# Mutating a nanobody against a heavy metal-associated domain

The starting design was a nanobody (VHH) that laid its CDR3 along a strand of its target, a heavy metal-associated domain-containing protein from Actinomycetes. All structures and binding changes described here were predicted, not measured.

Target sequence: MGGSTMCGCHSDAGPVERSVTGLDFVVTGMSCGSCATKVTEAVRGVPGVTDVEVDVATGRLTVAGDVRDADVTAAVSGAGYATTRS

Starting nanobody: QVKLEESGGGLVQAGGSLRLSCAASERSDSIYAMAWFRQAPGAEREFVAVIKWRDGSTYYADSVKGRFTISRDNAKVTVYLQMNNLKREDTAVYFCAVILFRRSGTRYRMRDYWGQGTQVTVSS

Numbering runs sequentially along each chain and follows no antibody scheme. Binder Thr106, Tyr108 and Met110 made backbone-to-backbone hydrogen bonds with target Val56, Val54 and Val52, respectively, much like an extra strand joining a sheet. Binder Phe101, Tyr108 and Met110 rested their side chains on the neighbouring target helix, between Gly33 and Arg44.

Salt bridges flanked this pairing. Binder Arg107 met target Glu53, binder Arg109 and Arg111 shared target Asp51, and binder Asp112 met target Arg44. Each design below was made from the running best and compared with it.

## Design 1: Ile99Tyr

The prediction placed Ile99Tyr far below the running best. Binder Ile99, in CDR3, had only grazed target Arg44, and the variant had no reliable pose. So light a contact doesn't explain the loss, though a bulky ring may have disturbed the base of the loop.

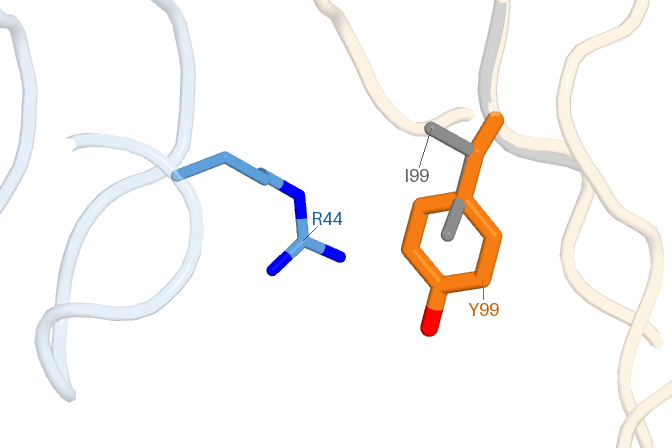
Ile99Tyr overlaid on the earlier pose, with the old side chain gray, the new one orange and target Arg44 blue. Dashes in these pictures mark polar contacts in a single prediction; the discussion ignores those that don't recur across predictions.

## Design 2: Ile99Tyr + Thr106Ser

Here's what Ile99Tyr + Thr106Ser did: it sharply lowered predicted affinity. Binder Thr106 had hydrogen-bonded to target Asp55 and leaned on target Val56 and Ala57, but the variant could not be placed with confidence. Since Ile99Tyr alone had already caused a large loss, this said little about the serine.

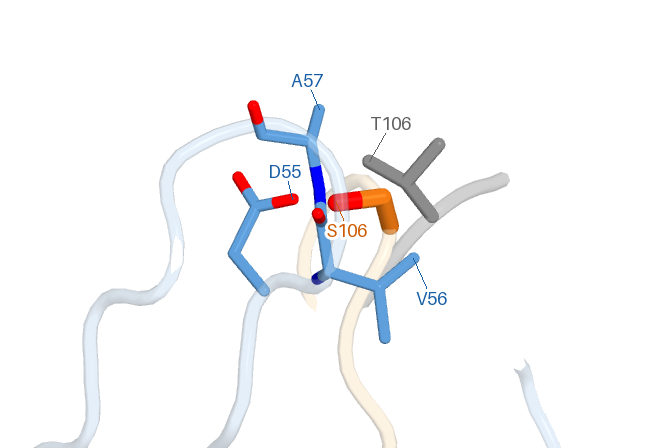
Thr106Ser overlaid on the earlier pose, with target Asp55, Val56 and Ala57.

## Design 3: Tyr32His

The Tyr32His variant kept about the same predicted affinity. In CDR1, binder Tyr32 had just brushed target Glu41, whereas histidine settled against it in a shifted pose. Either ring seemed acceptable, but closer contact brought no clear benefit, and the tyrosine stayed.

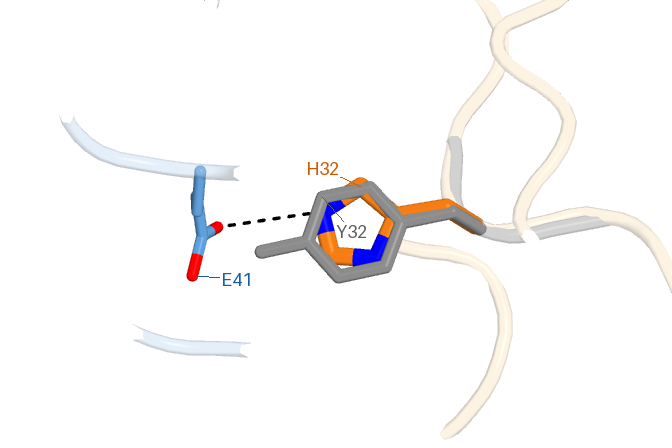
Tyr32His beside target Glu41, with the old binder overlaid on the new pose.

## Design 4: Tyr32Asp + Tyr108Glu + Asp112Ile

On this prediction, Tyr32Asp + Tyr108Glu + Asp112Ile made binding much weaker. No dependable pose emerged. The mutations removed the binder ring that had covered target Gly33, Ala36 and Val56, along with the salt bridge to target Arg44, and brought new carboxylates toward an acidic surface. Any of these could have contributed.

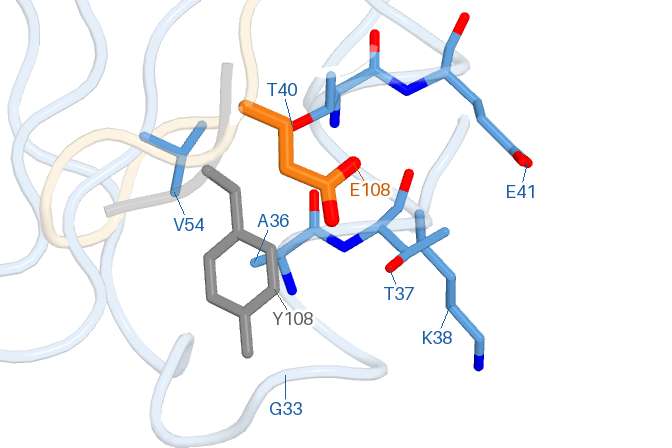
Tyr108Glu overlaid on the earlier pose, with target Gly33, Ala36, Thr37 and Val54.

## Design 5: Arg111Leu

The binder was altered by Arg111Leu, and its predicted grip loosened greatly. Binder Arg111 had both rested on target Asp51 and formed a salt bridge with it. Leucine cannot supply that charge, and the variant had no trustworthy pose, which suggested that the bridge mattered in this arrangement.

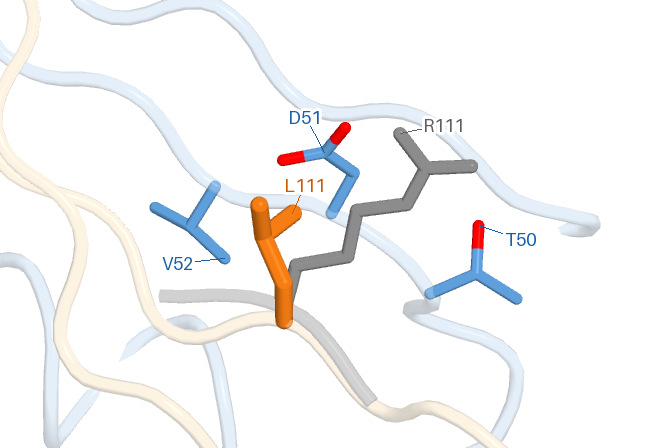
Arg111Leu overlaid on the earlier pose, with target Thr50, Asp51 and Val52.

## Design 6: Thr106Ser + Arg107Lys + Asp112Thr

Modelling placed Thr106Ser + Arg107Lys + Asp112Thr above the running best. Binder Ser106 kept the hydrogen bonds to target Asp55 and Val56, although it no longer packed against the valine. Binder Lys107 stayed against target Asp55 without bridging to target Glu53. Binder Thr112 traded the salt bridge with target Arg44 for hydrogen bonds to the target's Thr50 backbone and, through its own backbone, to target Asp51.

The pose shifted, and the charges found new partners. Binder Arg102 paired with target Glu17, and binder Arg109 switched from target Asp51 to Glu53. Binder Arg111 lost its bridge to target Asp51 and hydrogen-bonded to the backbone of target Arg18. The gain may have come from this whole rearrangement, so no single mutation could be credited. All three were carried forward.

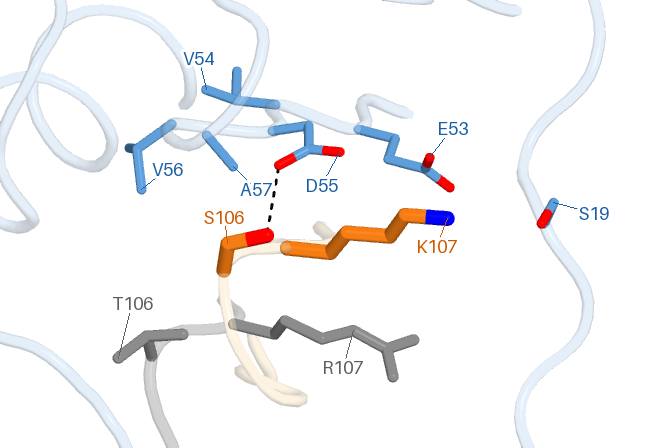
Thr106Ser and Arg107Lys near target Glu53, Asp55, Val56 and Ala57, with the old binder overlaid on the new pose.

## Design 7: Ile99Thr + Ser106Lys + Arg109Pro

Together, Ile99Thr + Ser106Lys + Arg109Pro cut predicted affinity severely. Binder Ile99 had been resting on target Arg44, while binder Ser106 and Arg109 had engaged target Asp55 and Glu53, respectively. No reliable pose remained. Proline lacks a backbone NH and suits a paired strand poorly, making it a plausible but unproven cause.

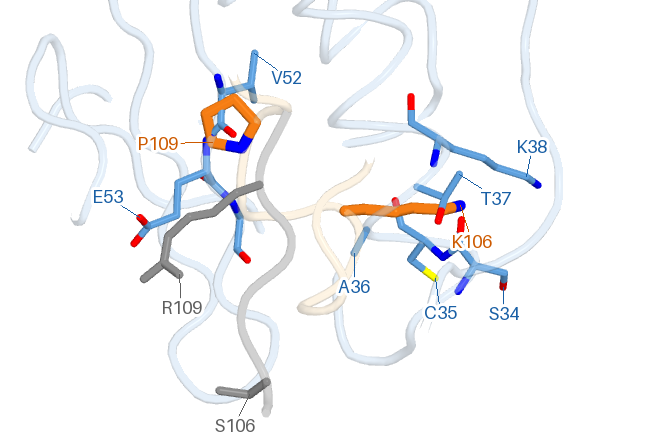
Arg109Pro and Ser106Lys overlaid on the earlier pose, with target Ala36, Val52, Glu53 and Val54.

## Design 8: Tyr108Arg + Arg109Lys + Thr112Asp

The Tyr108Arg + Arg109Lys + Thr112Asp variant lost a great deal of predicted affinity. Its placement was uncertain, so only the old contacts offered clues. Binder Tyr108 had covered target Gly33, Ala36 and Val56, a nonpolar patch that probably suited arginine poorly. The other mutations altered the binder's partners for target Glu53 and Thr50 and may have added to the loss.

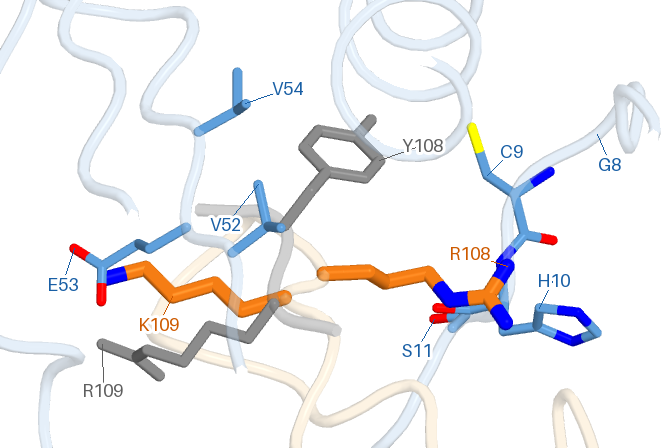
Tyr108Arg and Arg109Lys overlaid on the earlier pose, with target His10, Val52, Glu53 and Val54.

## Design 9: Arg54Leu + Arg102Lys

Arg54Leu + Arg102Lys was predicted to weaken binding. Binder position 54, in CDR2, had no consistent target contact before or after, and binder Lys102 preserved the salt bridge to target Glu17. The contacts left this loss unexplained.

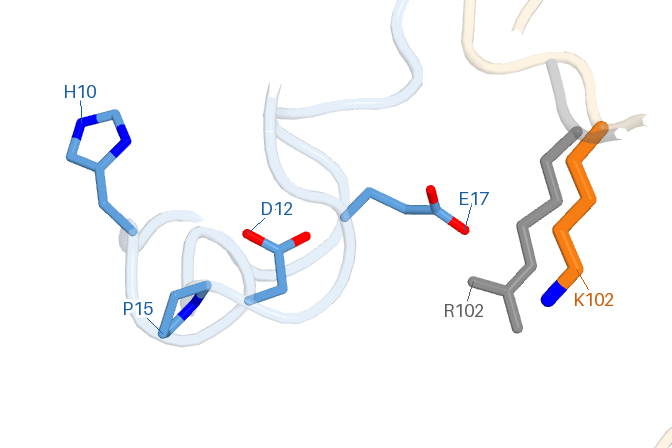
Arg102Lys with target His10, Asp12, Pro15 and Glu17.

## Design 10: Lys107Arg + Thr112Asn

With Lys107Arg + Thr112Asn, the binder's modelled grip became far looser. Binder Lys107 had lain against target Asp55, and binder Thr112 had hydrogen-bonded to target Thr50 and Asp51. The variant had no convincing pose. Asparagine, though polar, may have lacked the geometry for those bonds, but its effect could not be separated from the return to arginine.

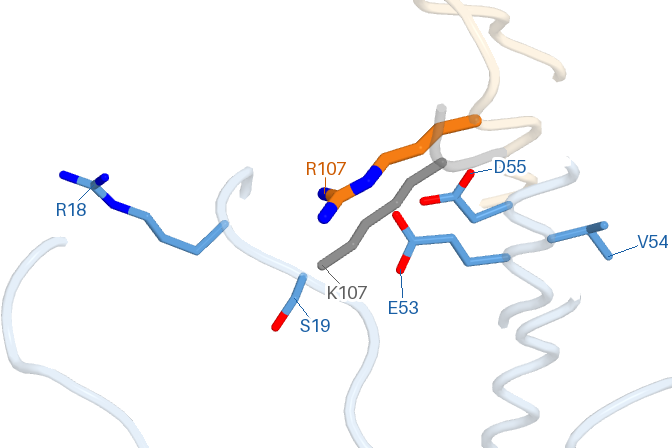
Lys107Arg with target Arg18, Ser19, Glu53 and Asp55.

## Design 11: Asp29Leu + Phe101Leu

Asp29Leu + Phe101Leu fell far below the running best in predicted binding. Binder Phe101 had sat on target Thr37 and Thr40, while binder Asp29 had made no lasting target contact. With no dependable new pose, both reduced cover of the helix and an indirect change in CDR1 remained possible causes.

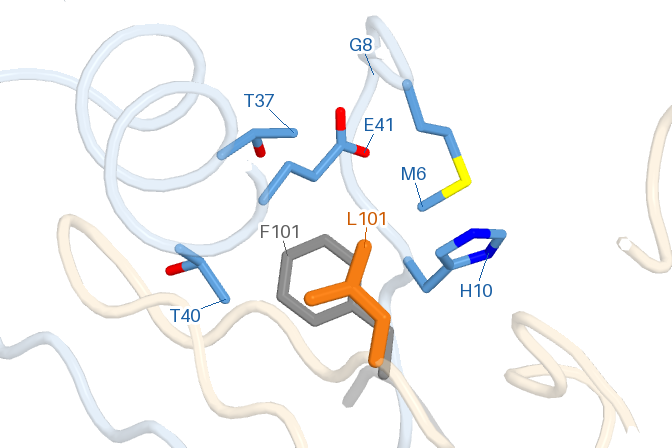
Phe101Leu overlaid on the earlier pose, with target Thr37, Thr40 and Glu41.

## Design 12: Arg102Leu

Here's what Arg102Leu did to the binder: it lowered predicted affinity. The salt bridge to target Glu17 disappeared, and leucine found no regular partner. Binder Arg111 regained its bridge to target Asp51, apparently without making up the difference. This single mutation supported keeping a positive charge at binder position 102.

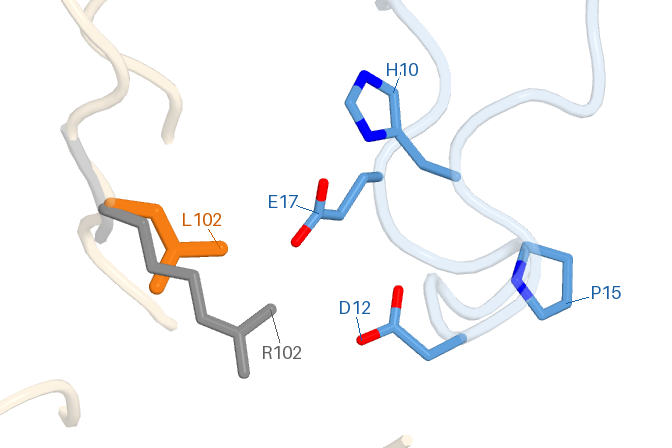
Arg102Leu with target His10, Asp12, Pro15 and Glu17.

## Design 13: Met110Tyr + Thr112His

The Met110Tyr + Thr112His variant suffered a large drop in predicted affinity. Binder Met110 had fitted against target Thr40 and Arg44 while its backbone paired with target Val52, and binder Thr112 had held the nearby end of that strand. Two rigid rings may have crowded this region, although there was no reliable pose to confirm it.

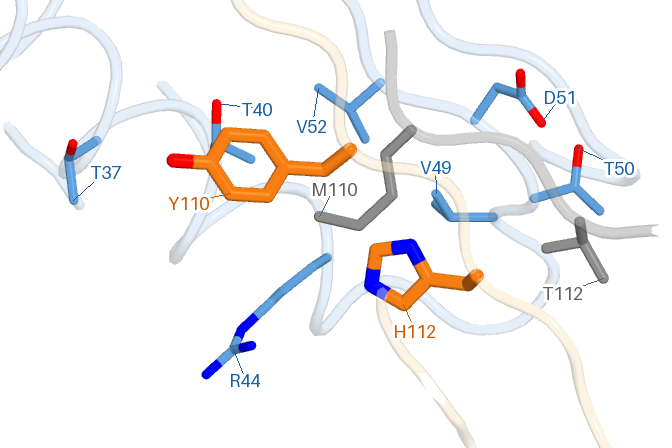
Met110Tyr and Thr112His with target Thr40, Arg44, Thr50, Asp51 and Val52.

## Design 14: Tyr32Asp

On this prediction, Tyr32Asp made binding far weaker. Binder Tyr32 had by now settled against target Glu41, and the aspartate instead formed a salt bridge with target Arg44. The pose shifted, and binder Phe101, Arg102 and Arg111 lost their respective contacts with target Thr37, Glu17 and Asp51. An attractive new charge pair seemed to cost more elsewhere than it returned.

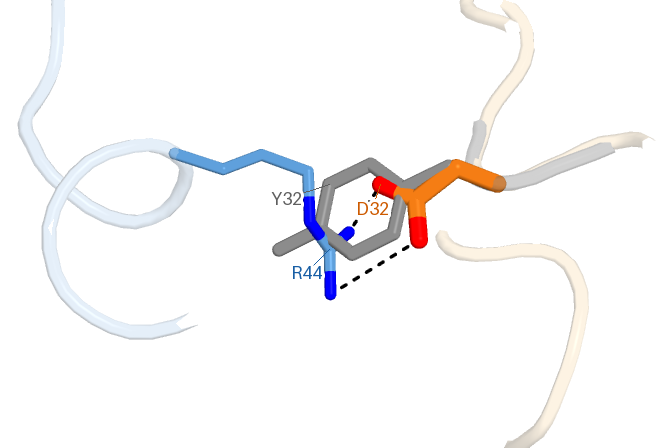
Tyr32Asp beside target Arg44, with the old binder overlaid on the new pose.

## Design 15: Lys107Tyr + Arg109Thr + Met110Leu

The binder received Lys107Tyr + Arg109Thr + Met110Leu, and its predicted hold slackened severely. No pose could be trusted. Positive side chains were removed from beside target Asp55 and Glu53, and a branched leucine replaced the flexible methionine against the target helix. Poorer charge matching, poorer fit or both could have been responsible.

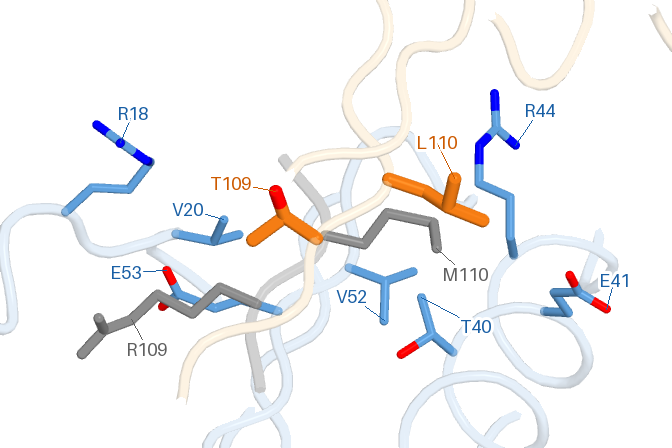
Met110Leu and Arg109Thr with target Thr40, Arg44, Val52 and Glu53.

## Design 16: Arg111Leu

The prediction placed Arg111Leu above the running best, and it was carried forward. Binder Arg111 had hydrogen-bonded to the backbone of target Arg18, but at the price of sitting near that residue's positive charge. Leucine packed against both target Arg18 and Asp51. Target Arg18 also gained a hydrogen bond with the backbone of binder Thr112 and contact with binder Tyr113.

The same mutation had fared very badly in design 5, where it removed a salt bridge to target Asp51. That bridge was already absent from this running best, so replacing the arginine probably relieved repulsion at little cost. The value of the mutation depended on the design it entered.

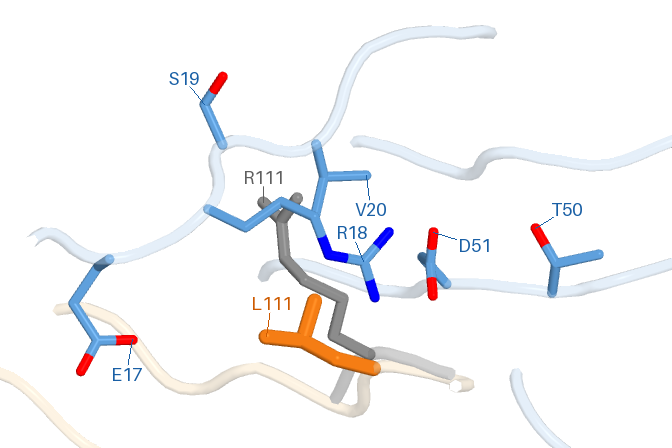
Arg111Leu with target Arg18, Val20, Thr50 and Asp51.

## Design 17: Ser106Met + Tyr108His + Met110Asn

Ser106Met + Tyr108His + Met110Asn lowered predicted affinity steeply. These were the binder positions whose backbones paired with the target, and the variant had no credible pose. Methionine lacked serine's hydroxyl for target Asp55, while histidine and asparagine offered the helix less nonpolar surface. The backbone pairing probably needed support from suitable side chains.

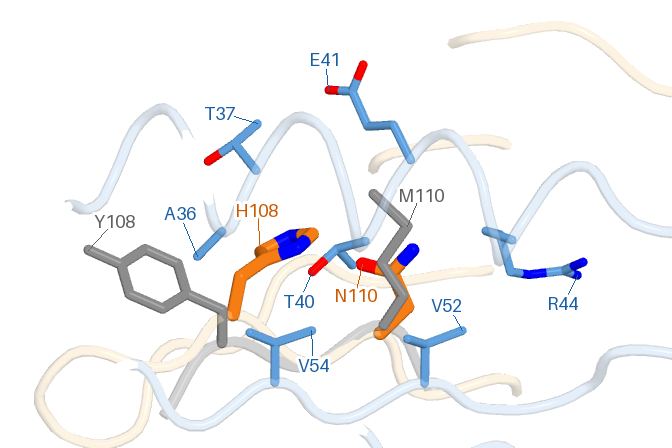
Tyr108His and Met110Asn overlaid on the earlier pose, with target Ala36, Thr40, Arg44, Val52 and Val54.

## Design 18: Leu111Phe

The Leu111Phe variant lost predicted affinity. Phenylalanine kept leucine's contacts with target Arg18 and Asp51 and also reached target Val20, but the backbone of binder Thr112 lost its hydrogen bond to target Arg18. The extra bulk may have displaced an interaction worth more than the added packing.

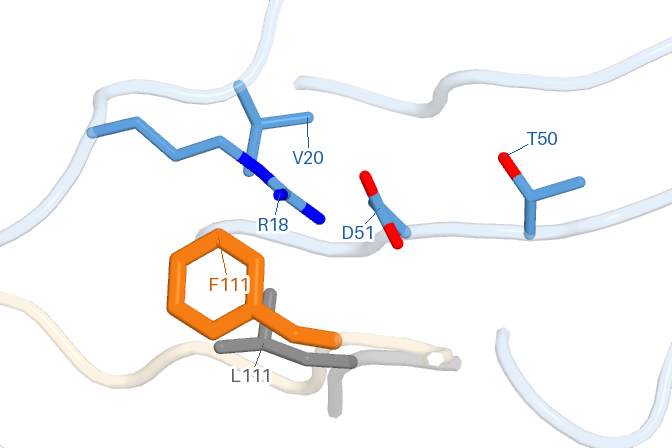
Leu111Phe with target Arg18, Val20, Thr50 and Asp51.

## Design 19: Phe101Tyr + Ser104Asp

On this prediction, Phe101Tyr + Ser104Asp made binding stronger, and both mutations were kept. Binder Phe101 had been only skimming target Thr37 and Thr40 by this stage, whereas tyrosine hydrogen-bonded to target Glu41. Binder position 104 had no consistent target contact as either residue. The added hydroxyl was the more visible explanation, but neither mutation was tested alone.

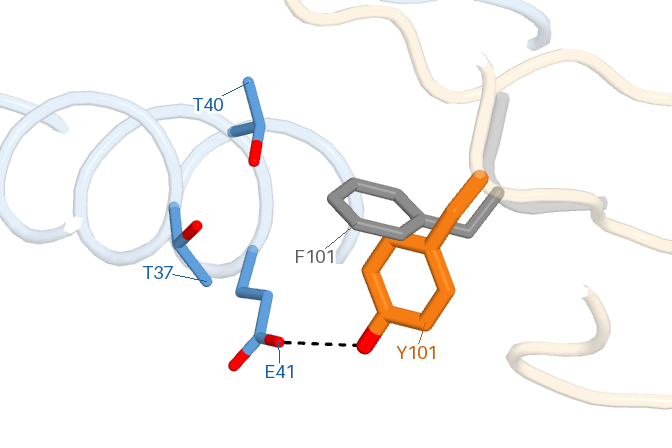
Phe101Tyr with target Thr37, Thr40 and Glu41.

## The best design

Design 19 was the overall best, with a confidently modelled interface and far better predicted binding than the start. It carried Phe101Tyr + Ser104Asp + Thr106Ser + Arg107Lys + Arg111Leu + Asp112Thr, all in CDR3.

Final nanobody: QVKLEESGGGLVQAGGSLRLSCAASERSDSIYAMAWFRQAPGAEREFVAVIKWRDGSTYYADSVKGRFTISRDNAKVTVYLQMNNLKREDTAVYFCAVILYRRDGSKYRMLTYWGQGTQVTVSS

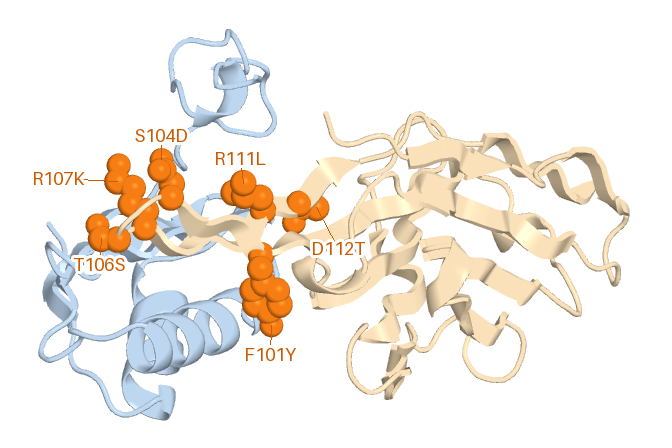
The final complex, with the target pale blue, the binder pale orange and the side chains that differ from the start as orange spheres.

## What this target wants from a binder

The predictions favored a CDR3 whose backbone at positions 106, 108 and 110 paired with target Val56, Val54 and Val52. The preferred binder side chains were a small hydroxyl at 106 for target Asp55, tyrosine at 108 over the nonpolar patch, and flexible methionine at 110 against the helix. Replacements here came only in combinations, so each individual preference remained an inference.

Around that core, the predictions favored arginines at binder 102 and 109 for target Glu17 and Glu53, and lysine at binder 107 beside target Asp55. In the final pose, binder 111 suited a neutral, moderately sized leucine, and binder Thr112 hydrogen-bonded to target Arg44, Thr50 and Asp51. Binder Tyr32, Ile99 and Tyr101 covered the helix around target Glu41 and Arg44.

The predictions argued against tyrosine at binder 99, aspartate at 32, loss of the charge at 102, phenylalanine at 111 and wholesale changes to the paired strand. Above all, they favored charge where it had a partner in the current pose and left the rest of the interface intact.